Editing a nanobody against endosialidase

A lysine stands out among the loops of this site on a bacterial endosialidase, where the other charged side chains are all acidic. The rest of the site lies on strands that mix polar and hydrophobic residues, and the binder facing it is a 114-residue nanobody. Nothing here has been tested at the bench: the structures and all effects on binding are a model's predictions.

The target sequence, possibly one domain of the protein: MATVKELLRAEEDGTLSFGDYTLASKTKLDNYEFEGDLYKVKTFSEITKLEKNGMFVYESVPGSAVENFKETEKGVSFQVSAPEDVQFTLELEPESEYEVLIDGESAGKMTTNLSGKLSVSIELNPDENASVNVVKC

The starting nanobody: QVQLQESGGGLVQAGGSLRLSCAASGSTFNINAMGWYRQAPGKQREFVAISGITRTRYAGSVKGRFTISRDNAKNTVYLQMNSLEPEDTAVYYCNVINFLDEYWGQGTQVTVSA

The predicted pose of the binder on its target:
């Protein structure tokens, strides 16, 4: 099972990994310092959510585990795993077009809403890990 | 930057086999996916196969005949092509997704004679 038992950890490559969908009840980690920012994660079987400095970054329903999460001006990259299909939501630049790649294959172009939100549904099975790249057009 | 080196193309008779290789080098710190596309003369480039971290996908026309694999220690992707048909004749292109950037090889010719 590819879960983050620490709930949130920094990787040596400068990415973040977070989420433990095996937890039966909501579990939180606050005030995690990384690169000058404060992170909060909330995770269990029903949800995984990451905030940066009190602001939305990622949310999935149901819960997921995320590895090697990194966001830049060009977009966001991570791997996601869960025992079942999930819908995840990212906050990106408002009213902007992004191309979504799943395992390197385009799933199409999507435009963020006024709040910068972009939601993607992904098929997952136990022991699967999907690579996600969301690239600003 | 990522540099791609393809090899393994050539001429083969129908029913034969070839193995393509593509090695990625340079700033290869987050290779999310590696795969193969092909383009026959007068046709659009089409998907052949791709490997993410744990999942692979194939075009329907090659499923069961082609096998994609990766050697992550060498940042190399392979395409084993069996039971080749004249319709498989094309330039085969390596495709690599490194973080948020997409890279393409120069292509290697595969020709399958009847």
């Amino acid at each position: 099972m590819a879960t983050v038992k620490e709930l949130l950890r920094a990787e040596e490559d400068g990415t973040l990994s977070f989420g433990d969908y095996t937890l039966a009840s909501k579990t939180k980690l606050d005030n995690y310092e990384f690169e000058g920012d404060l992170y909060k994660v909330k995770t269990f079987s029903e949800i995984t959510k990451l905030e940066k400095n009190g602001m939305f970054v990622y949310e999935s329903v149901p819960g997921s585990a995320v590895e090697n999460f990194k966001e830049t001006e060009k977009g966001v990259s991570f791997q996601v795993s869960a025992p079942e299909d999930v819908q995840f939501t990212l906050e990106l630049e408002p009213e902007s077009e992004y191309e979504v790649l799943i395992d390197g294959e385009s799933a199409g172009k999507m435009t963020t809403n006024l709040s910068g939100k972009l939601s993607v549904s992904i098929e997952l099975n136990p022991d699967e890990n999907a690579s996600v790249n969301v690239v600003k057009c | 930057q990522v540099q791609l080196q393809e090899s393994g193309g050539g001429l083969v008779q129908a029913g034969g086999s070839l193995r393509l290789s593509c090695a990625a080098s340079g700033s290869t710190f987050n290779i999310n996916a590696m795969g193969w596309y092909r383009q026959a003369p007068g046709k659009q480039r089409e998907f052949v196969a791709i490997s993410g971290i744990t999942r692979t996908r194939y075009a329907g026309s090659v499923k069961g005949r082609f096998t994609i694999s990766r050697d992550n220690a060498k940042n190399t992707v392979y395409l084993q092509m069996n039971s080749l048909e004249p319709e498989d004749t094309a330039v085969y292109y390596c495709n690599v997704i490194n973080f948020l950037d997409e890279y393409w090889g120069q292509g290697t010719q595969v020709t399958v004679s009847a």

Residues are numbered sequentially along each chain, without an antibody numbering scheme. The nanobody's CDR3 loop lies against the target's loop lysine, Lys74, and the nearby strands. CDR2 faces the acidic residues, and CDR1 reaches polar strand residues. Each mutant carries one edit to the nanobody and is compared with the reference, meaning the best design so far.

We begin with Arg55→Gln in CDR2. The arginine forms salt bridges with the target's Asp103 and Glu128, hydrogen-bonds to the backbone of Glu123 and rests against Ala130. The edit is predicted to be strongly deleterious, and the mutant has no reliable binding pose. Glutamine can donate hydrogen bonds, but it probably lacks the reach and charge needed between these carboxylates.

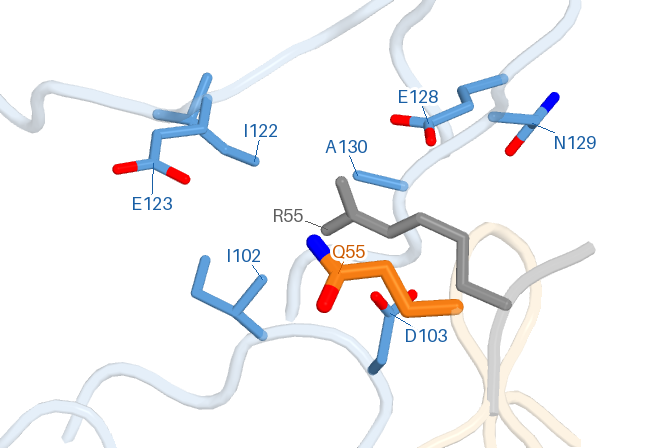
Arg55→Gln overlaid on the reference pose near target Asp103, Glu123 and Glu128, with the old side chain gray, the new one orange and target residues blue. Here and below, any dashes link polar atoms that lie close in one sampled model; the text goes by what most predictions agree on, which may be fewer bonds.

Next door, Thr54→Ser changes a residue that touches the target's Asn129 and hydrogen-bonds to its backbone. This edit is predicted to be beneficial. Serine keeps the hydrogen bond while giving up the close packing, which suggests that the hydroxyl is the useful part and that threonine's methyl slightly hinders its placement. This mutant becomes the reference.

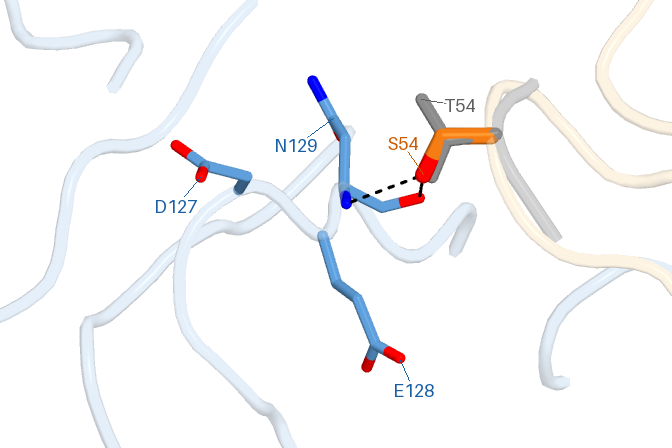
Thr54→Ser beside target Asp127, Glu128 and Asn129.

Arg57→Lys, also in CDR2, replaces a side chain that lies against the target's Glu105 and forms a salt bridge with it. The predicted effect is neutral. Lysine makes the same contacts, although the nanobody's Phe47 and Ile50 lose touch with Glu105. Either long, positive side chain seems to serve equally well, and the reference stays as it is.

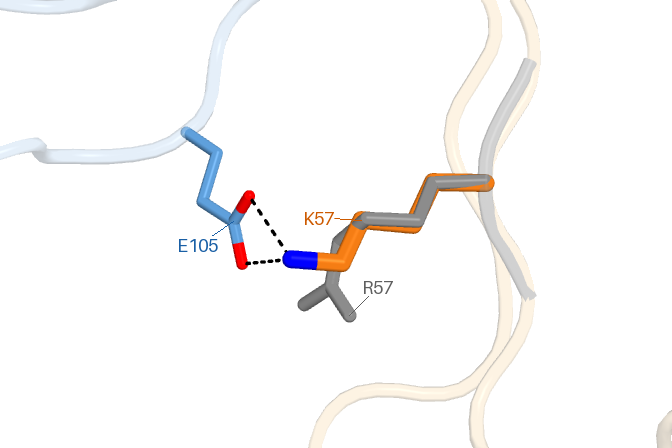
Arg57→Lys with target Glu105.

Ile53→Val shortens a CDR2 residue that sits against the target's Gln79. This too is predicted to be neutral. Valine still reaches Gln79, while the nanobody's Phe47 loses its contact with Glu105. Isoleucine's extra carbon apparently adds little, and the edit is not kept.

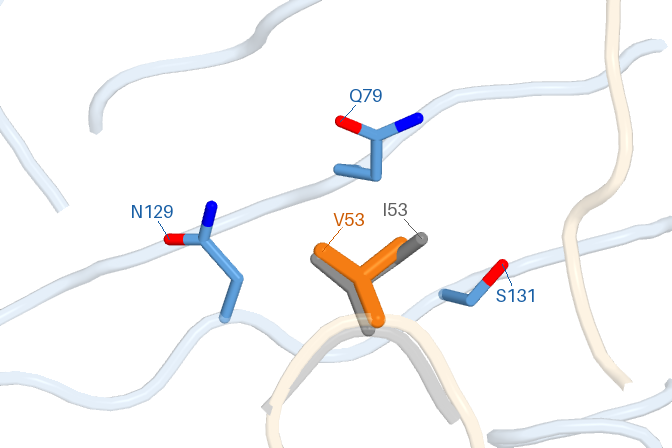
Ile53→Val among target Gln79, Asn129 and Ser131.

Arg55→Leu puts a hydrophobic side chain in place of the arginine that links the target's Asp103, Glu128 and Glu123 backbone. The prediction is strongly deleterious, with no dependable pose for the complex. Leucine offers these groups neither charge nor side-chain hydrogen bonds. Since a polar and a nonpolar replacement fare alike, the long, charged arginine looks like an anchor of the interface.

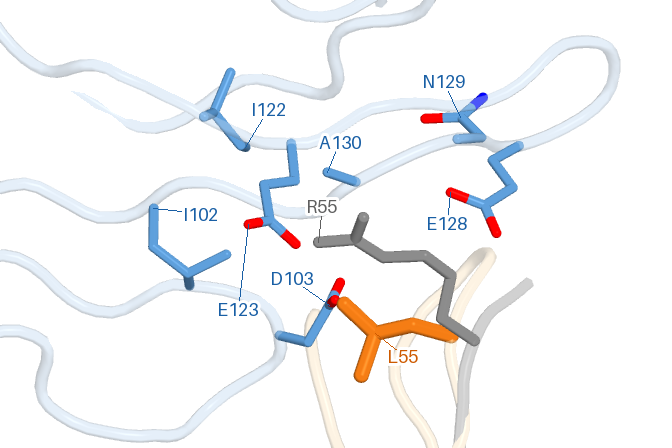
Arg55→Leu overlaid on the reference pose near target Asp103, Glu123, Glu128 and Ala130.

With Arg57→Tyr, an aromatic ring replaces the salt-bridge partner of the target's Glu105. The change is predicted to be deleterious. Tyrosine leaves Glu105 and instead touches and hydrogen-bonds to Asp103. The nanobody's Arg55 loses its packing against Asp103 and Ala130, and Phe47 loses Glu105. The ring may be intruding on the anchor's surroundings, so a new hydrogen bond need not mean a better interface.

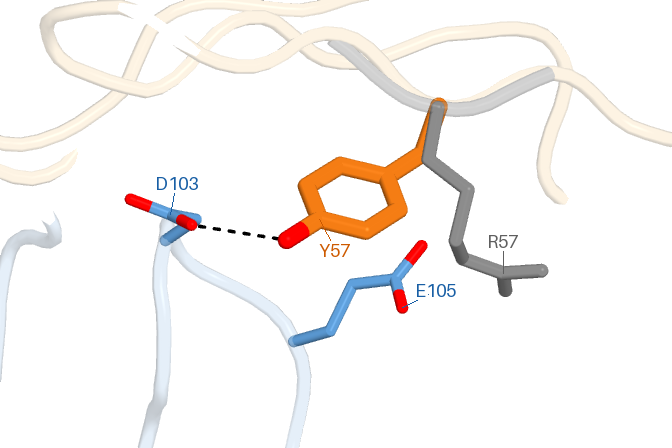
Arg57→Tyr with target Asp103 and Glu105.

In CDR3, Asp101→Trp alters the residue that forms a salt bridge with the target's Lys74. A strongly deleterious effect is predicted, and no trustworthy pose emerges. Tryptophan removes the negative charge and adds a great deal of bulk, and this mutant alone cannot separate the two effects.

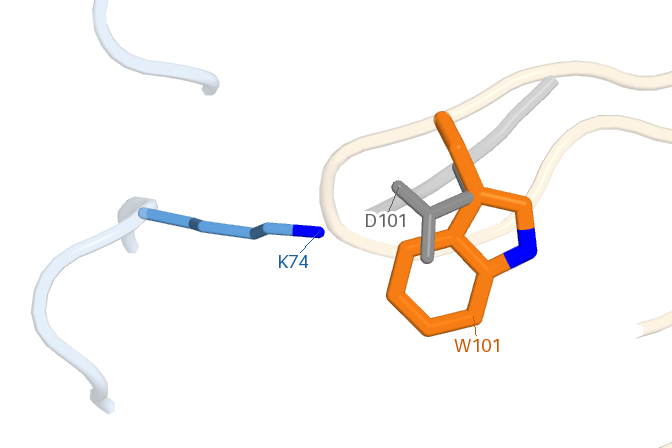
Asp101→Trp overlaid on the reference pose beside target Lys74.

Leu100→Met changes the neighboring CDR3 residue, which nestles against the target's Lys74, Gly75, Val76 and Val135. Conservative as it looks, the edit is predicted to be strongly deleterious. The mutant's pose is too uncertain to read contacts from. Leucine's compact, branched shape may fit this surface in a way that the longer, more flexible methionine cannot.

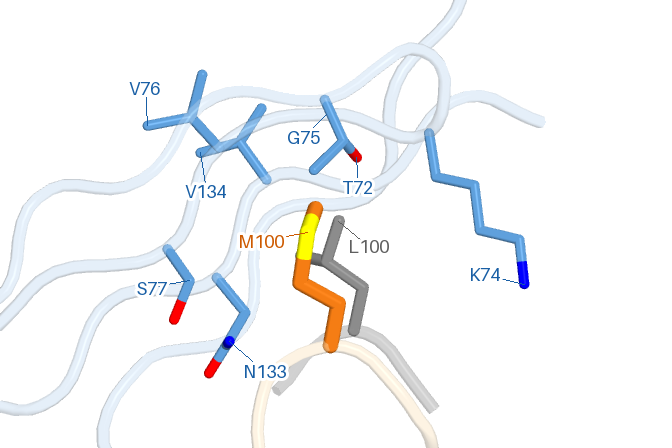
Leu100→Met near target Lys74, Gly75, Val76 and Ser77.

Asp101→Asn keeps the size of the aspartate paired with the target's Lys74 but removes its charge. It is predicted to be deleterious. A hydrogen bond to Lys74 replaces the salt bridge, and the nanobody's Ile50 loses contact with Glu105. Because the shape hardly changes, the result points to the charge itself as valuable.

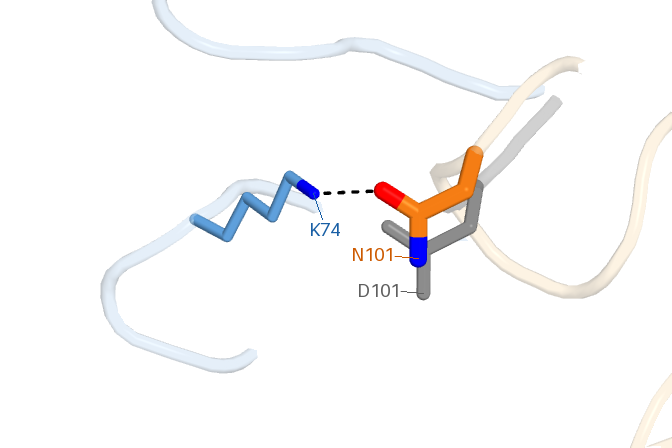
Asp101→Asn with target Lys74.

In CDR1, Asn30→Gly removes a side chain that only grazes the target's Asn68. The predicted effect is deleterious. Glycine makes no lasting contact with the target, the nanobody's Asn32 loses its packing against Asn133, and Phe47 and Ile50 lose Glu105. The faint original contact hardly explains this, but glycine may loosen the loop that positions Asn32.

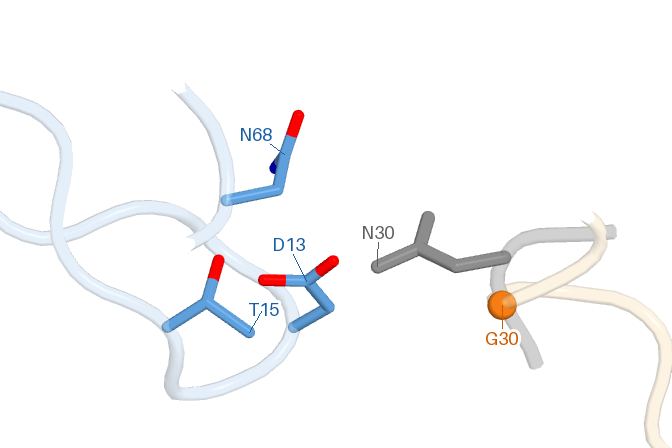
Asn30→Gly near target Asp13, Thr15 and Asn68.

Arg57→Asn puts a short, uncharged amide where the salt bridge to the target's Glu105 is. The edit is predicted to be beneficial. Asparagine touches Glu105 and hydrogen-bonds to it. Elsewhere, the nanobody's Leu100 trades contact with Val135 for Ser77, and Arg55 loses Ala130. Taken with lysine and tyrosine, this suggests that the position should engage Glu105 but needs no charge to do so, and a short side chain may cost less to hold in place. The new reference carries Ser54 and Asn57.

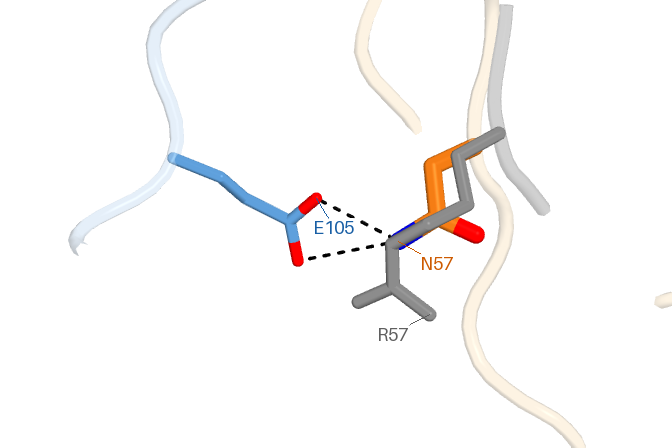
Arg57→Asn with target Glu105.

Ile97→Phe enlarges a CDR3 residue that rests on the target's Leu101. This mutant is predicted to be deleterious. The ring touches both Leu101 and Gly104, and the nanobody's Leu100 gains contact with Asn133. However, its Phe99 loses a backbone hydrogen bond to Asn133, and its Phe29 loses contact with Asp13. The added bulk probably nudges CDR3 out of position.

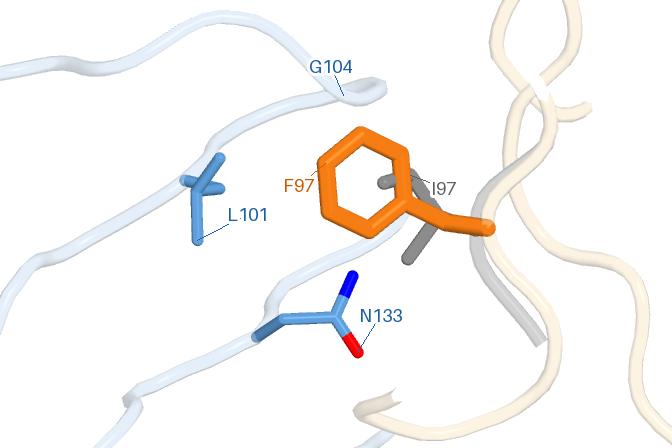
Ile97→Phe among target Leu101, Gly104 and Asn133.

Asn32→Leu replaces a CDR1 amide that hydrogen-bonds to the target's Ser131 and Asn133, while its backbone also bonds to Ser131. The prediction is deleterious. Leucine keeps the backbone bond and lies against Gln79 and Ser131, but the side-chain hydrogen bonds are gone, as is the contact between the nanobody's Phe29 and Asp13. On this polar strand, packing seems a poor substitute for hydrogen bonding.

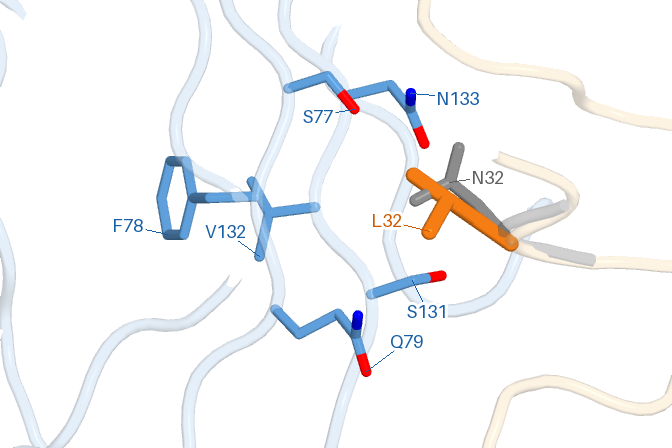
Asn32→Leu near target Gln79, Ser131 and Asn133.

Asp101→Leu sets a hydrophobic side chain in place of the salt-bridge partner of the target's Lys74. It is predicted to be deleterious. The new leucine finds no stable contact. The nanobody's Ser54 gains packing against Asn129, and Leu100 shifts from Ser77 back to Val135. Every uncharged replacement tried here is unfavorable, consistent with a need for the salt bridge, and tryptophan's larger penalty may reflect its bulk.

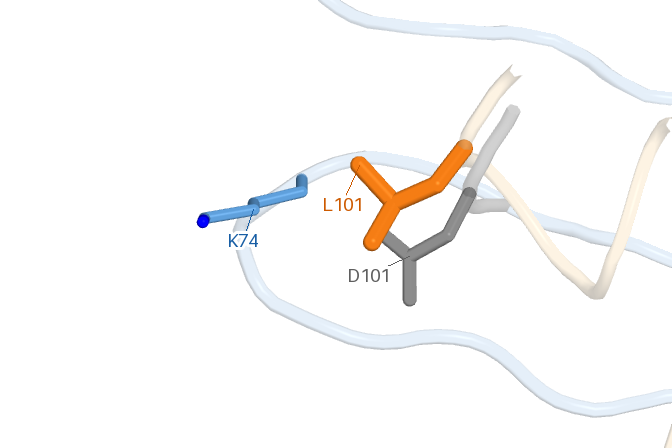
Asp101→Leu with target Lys74.

Asn32→Val offers a smaller, branched alternative to the amide that bonds with the target's Ser131 and Asn133. Here too the predicted effect is deleterious. Valine only brushes those residues, and even the backbone hydrogen bond is lost. The nanobody's Leu100 gains Asn133 while Phe29 loses Asp13. As with leucine, the likely cause is the missing polar group.

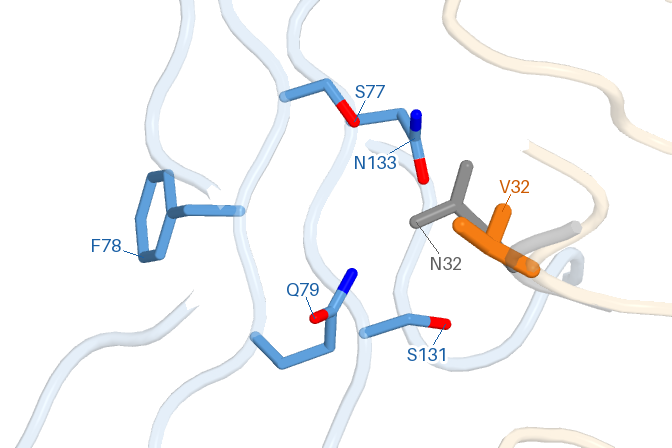
Asn32→Val near target Ser77, Ser131 and Asn133.

Phe99→Gly strips the ring from a CDR3 residue that leans on the target's Lys70 and hydrogen-bonds through its own backbone to Asn133. The edit is predicted to be deleterious. The backbone bond survives, but the Lys70 contact disappears. The ring probably helps by covering the lysine's hydrocarbon stem, and glycine may also make the loop floppier.

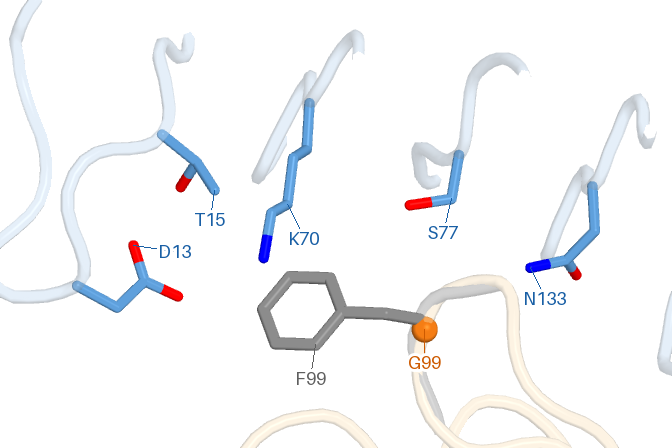
Phe99→Gly near target Lys70, Ser77 and Asn133.

Ile53→Gly removes a CDR2 side chain that, in the current reference, lies against the target's Asn129. This change is predicted to be beneficial. Glycine itself only skims Asp103, Asn129, Ala130 and Ser131. However, the nanobody's Ser54 gains hydrogen bonds from its backbone to Asn129, including a backbone-to-backbone bond, and Arg55 regains Ala130. Removing the side chain seems to let the loop settle closer, which trimming it to the still-branched valine presumably does not allow. The edit is kept.

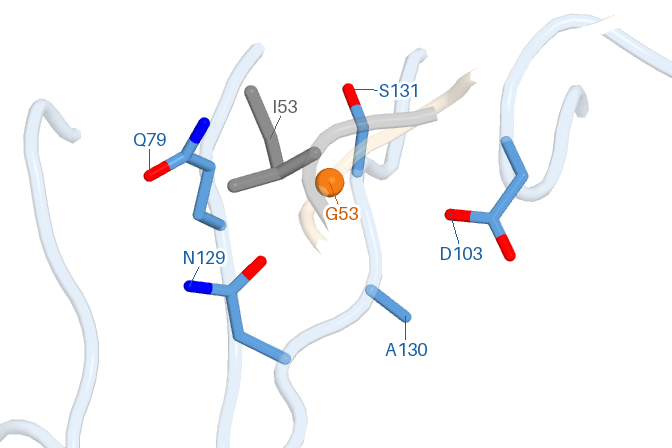
Ile53→Gly among target Asp103, Asn129, Ala130 and Ser131.

This mutant is the best design overall, combining Ile53→Gly, Thr54→Ser and Arg57→Asn, all in CDR2. It is predicted to be a large improvement on the starting nanobody, and its interface is modelled with confidence.

The final sequence: QVQLQESGGGLVQAGGSLRLSCAASGSTFNINAMGWYRQAPGKQREFVAISGGSRTNYAGSVKGRFTISRDNAKNTVYLQMNSLEPEDTAVYYCNVINFLDEYWGQGTQVTVSA

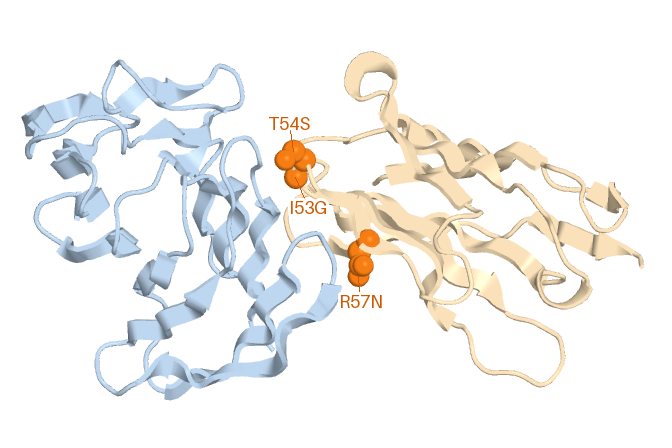
The final complex, with the target pale blue, the nanobody pale orange and the side chains that differ from the start shown as orange spheres.

For this target, the predictions favor a binder with a charged anchor in each of CDR2 and CDR3: Arg55 between the target's Asp103 and Glu128, and Asp101 against its Lys74. Around Arg55 they favor small residues, with glycine at 53 to make room, serine at 54 to bond with the target's Asn129, and asparagine at 57 to bond with its Glu105. In CDR3 they favor closely fitted hydrophobic side chains, with Ile97 on the target's Leu101, Phe99 over its Lys70, and Leu100 along its Lys74 to Val76 stretch. In CDR1, the amide of Asn32 suits the target's Ser77, Ser131 and Asn133.

The predictions argue most strongly against replacing Arg55, putting tryptophan at 101 or swapping Leu100 for methionine. They also disfavor neutralizing Asp101, placing aromatic rings at 57 or 97, making position 32 hydrophobic, and using glycine at 30 or 99. Smaller side chains are predicted to help in CDR2 where the hydrogen bonds and the arginine anchor are preserved.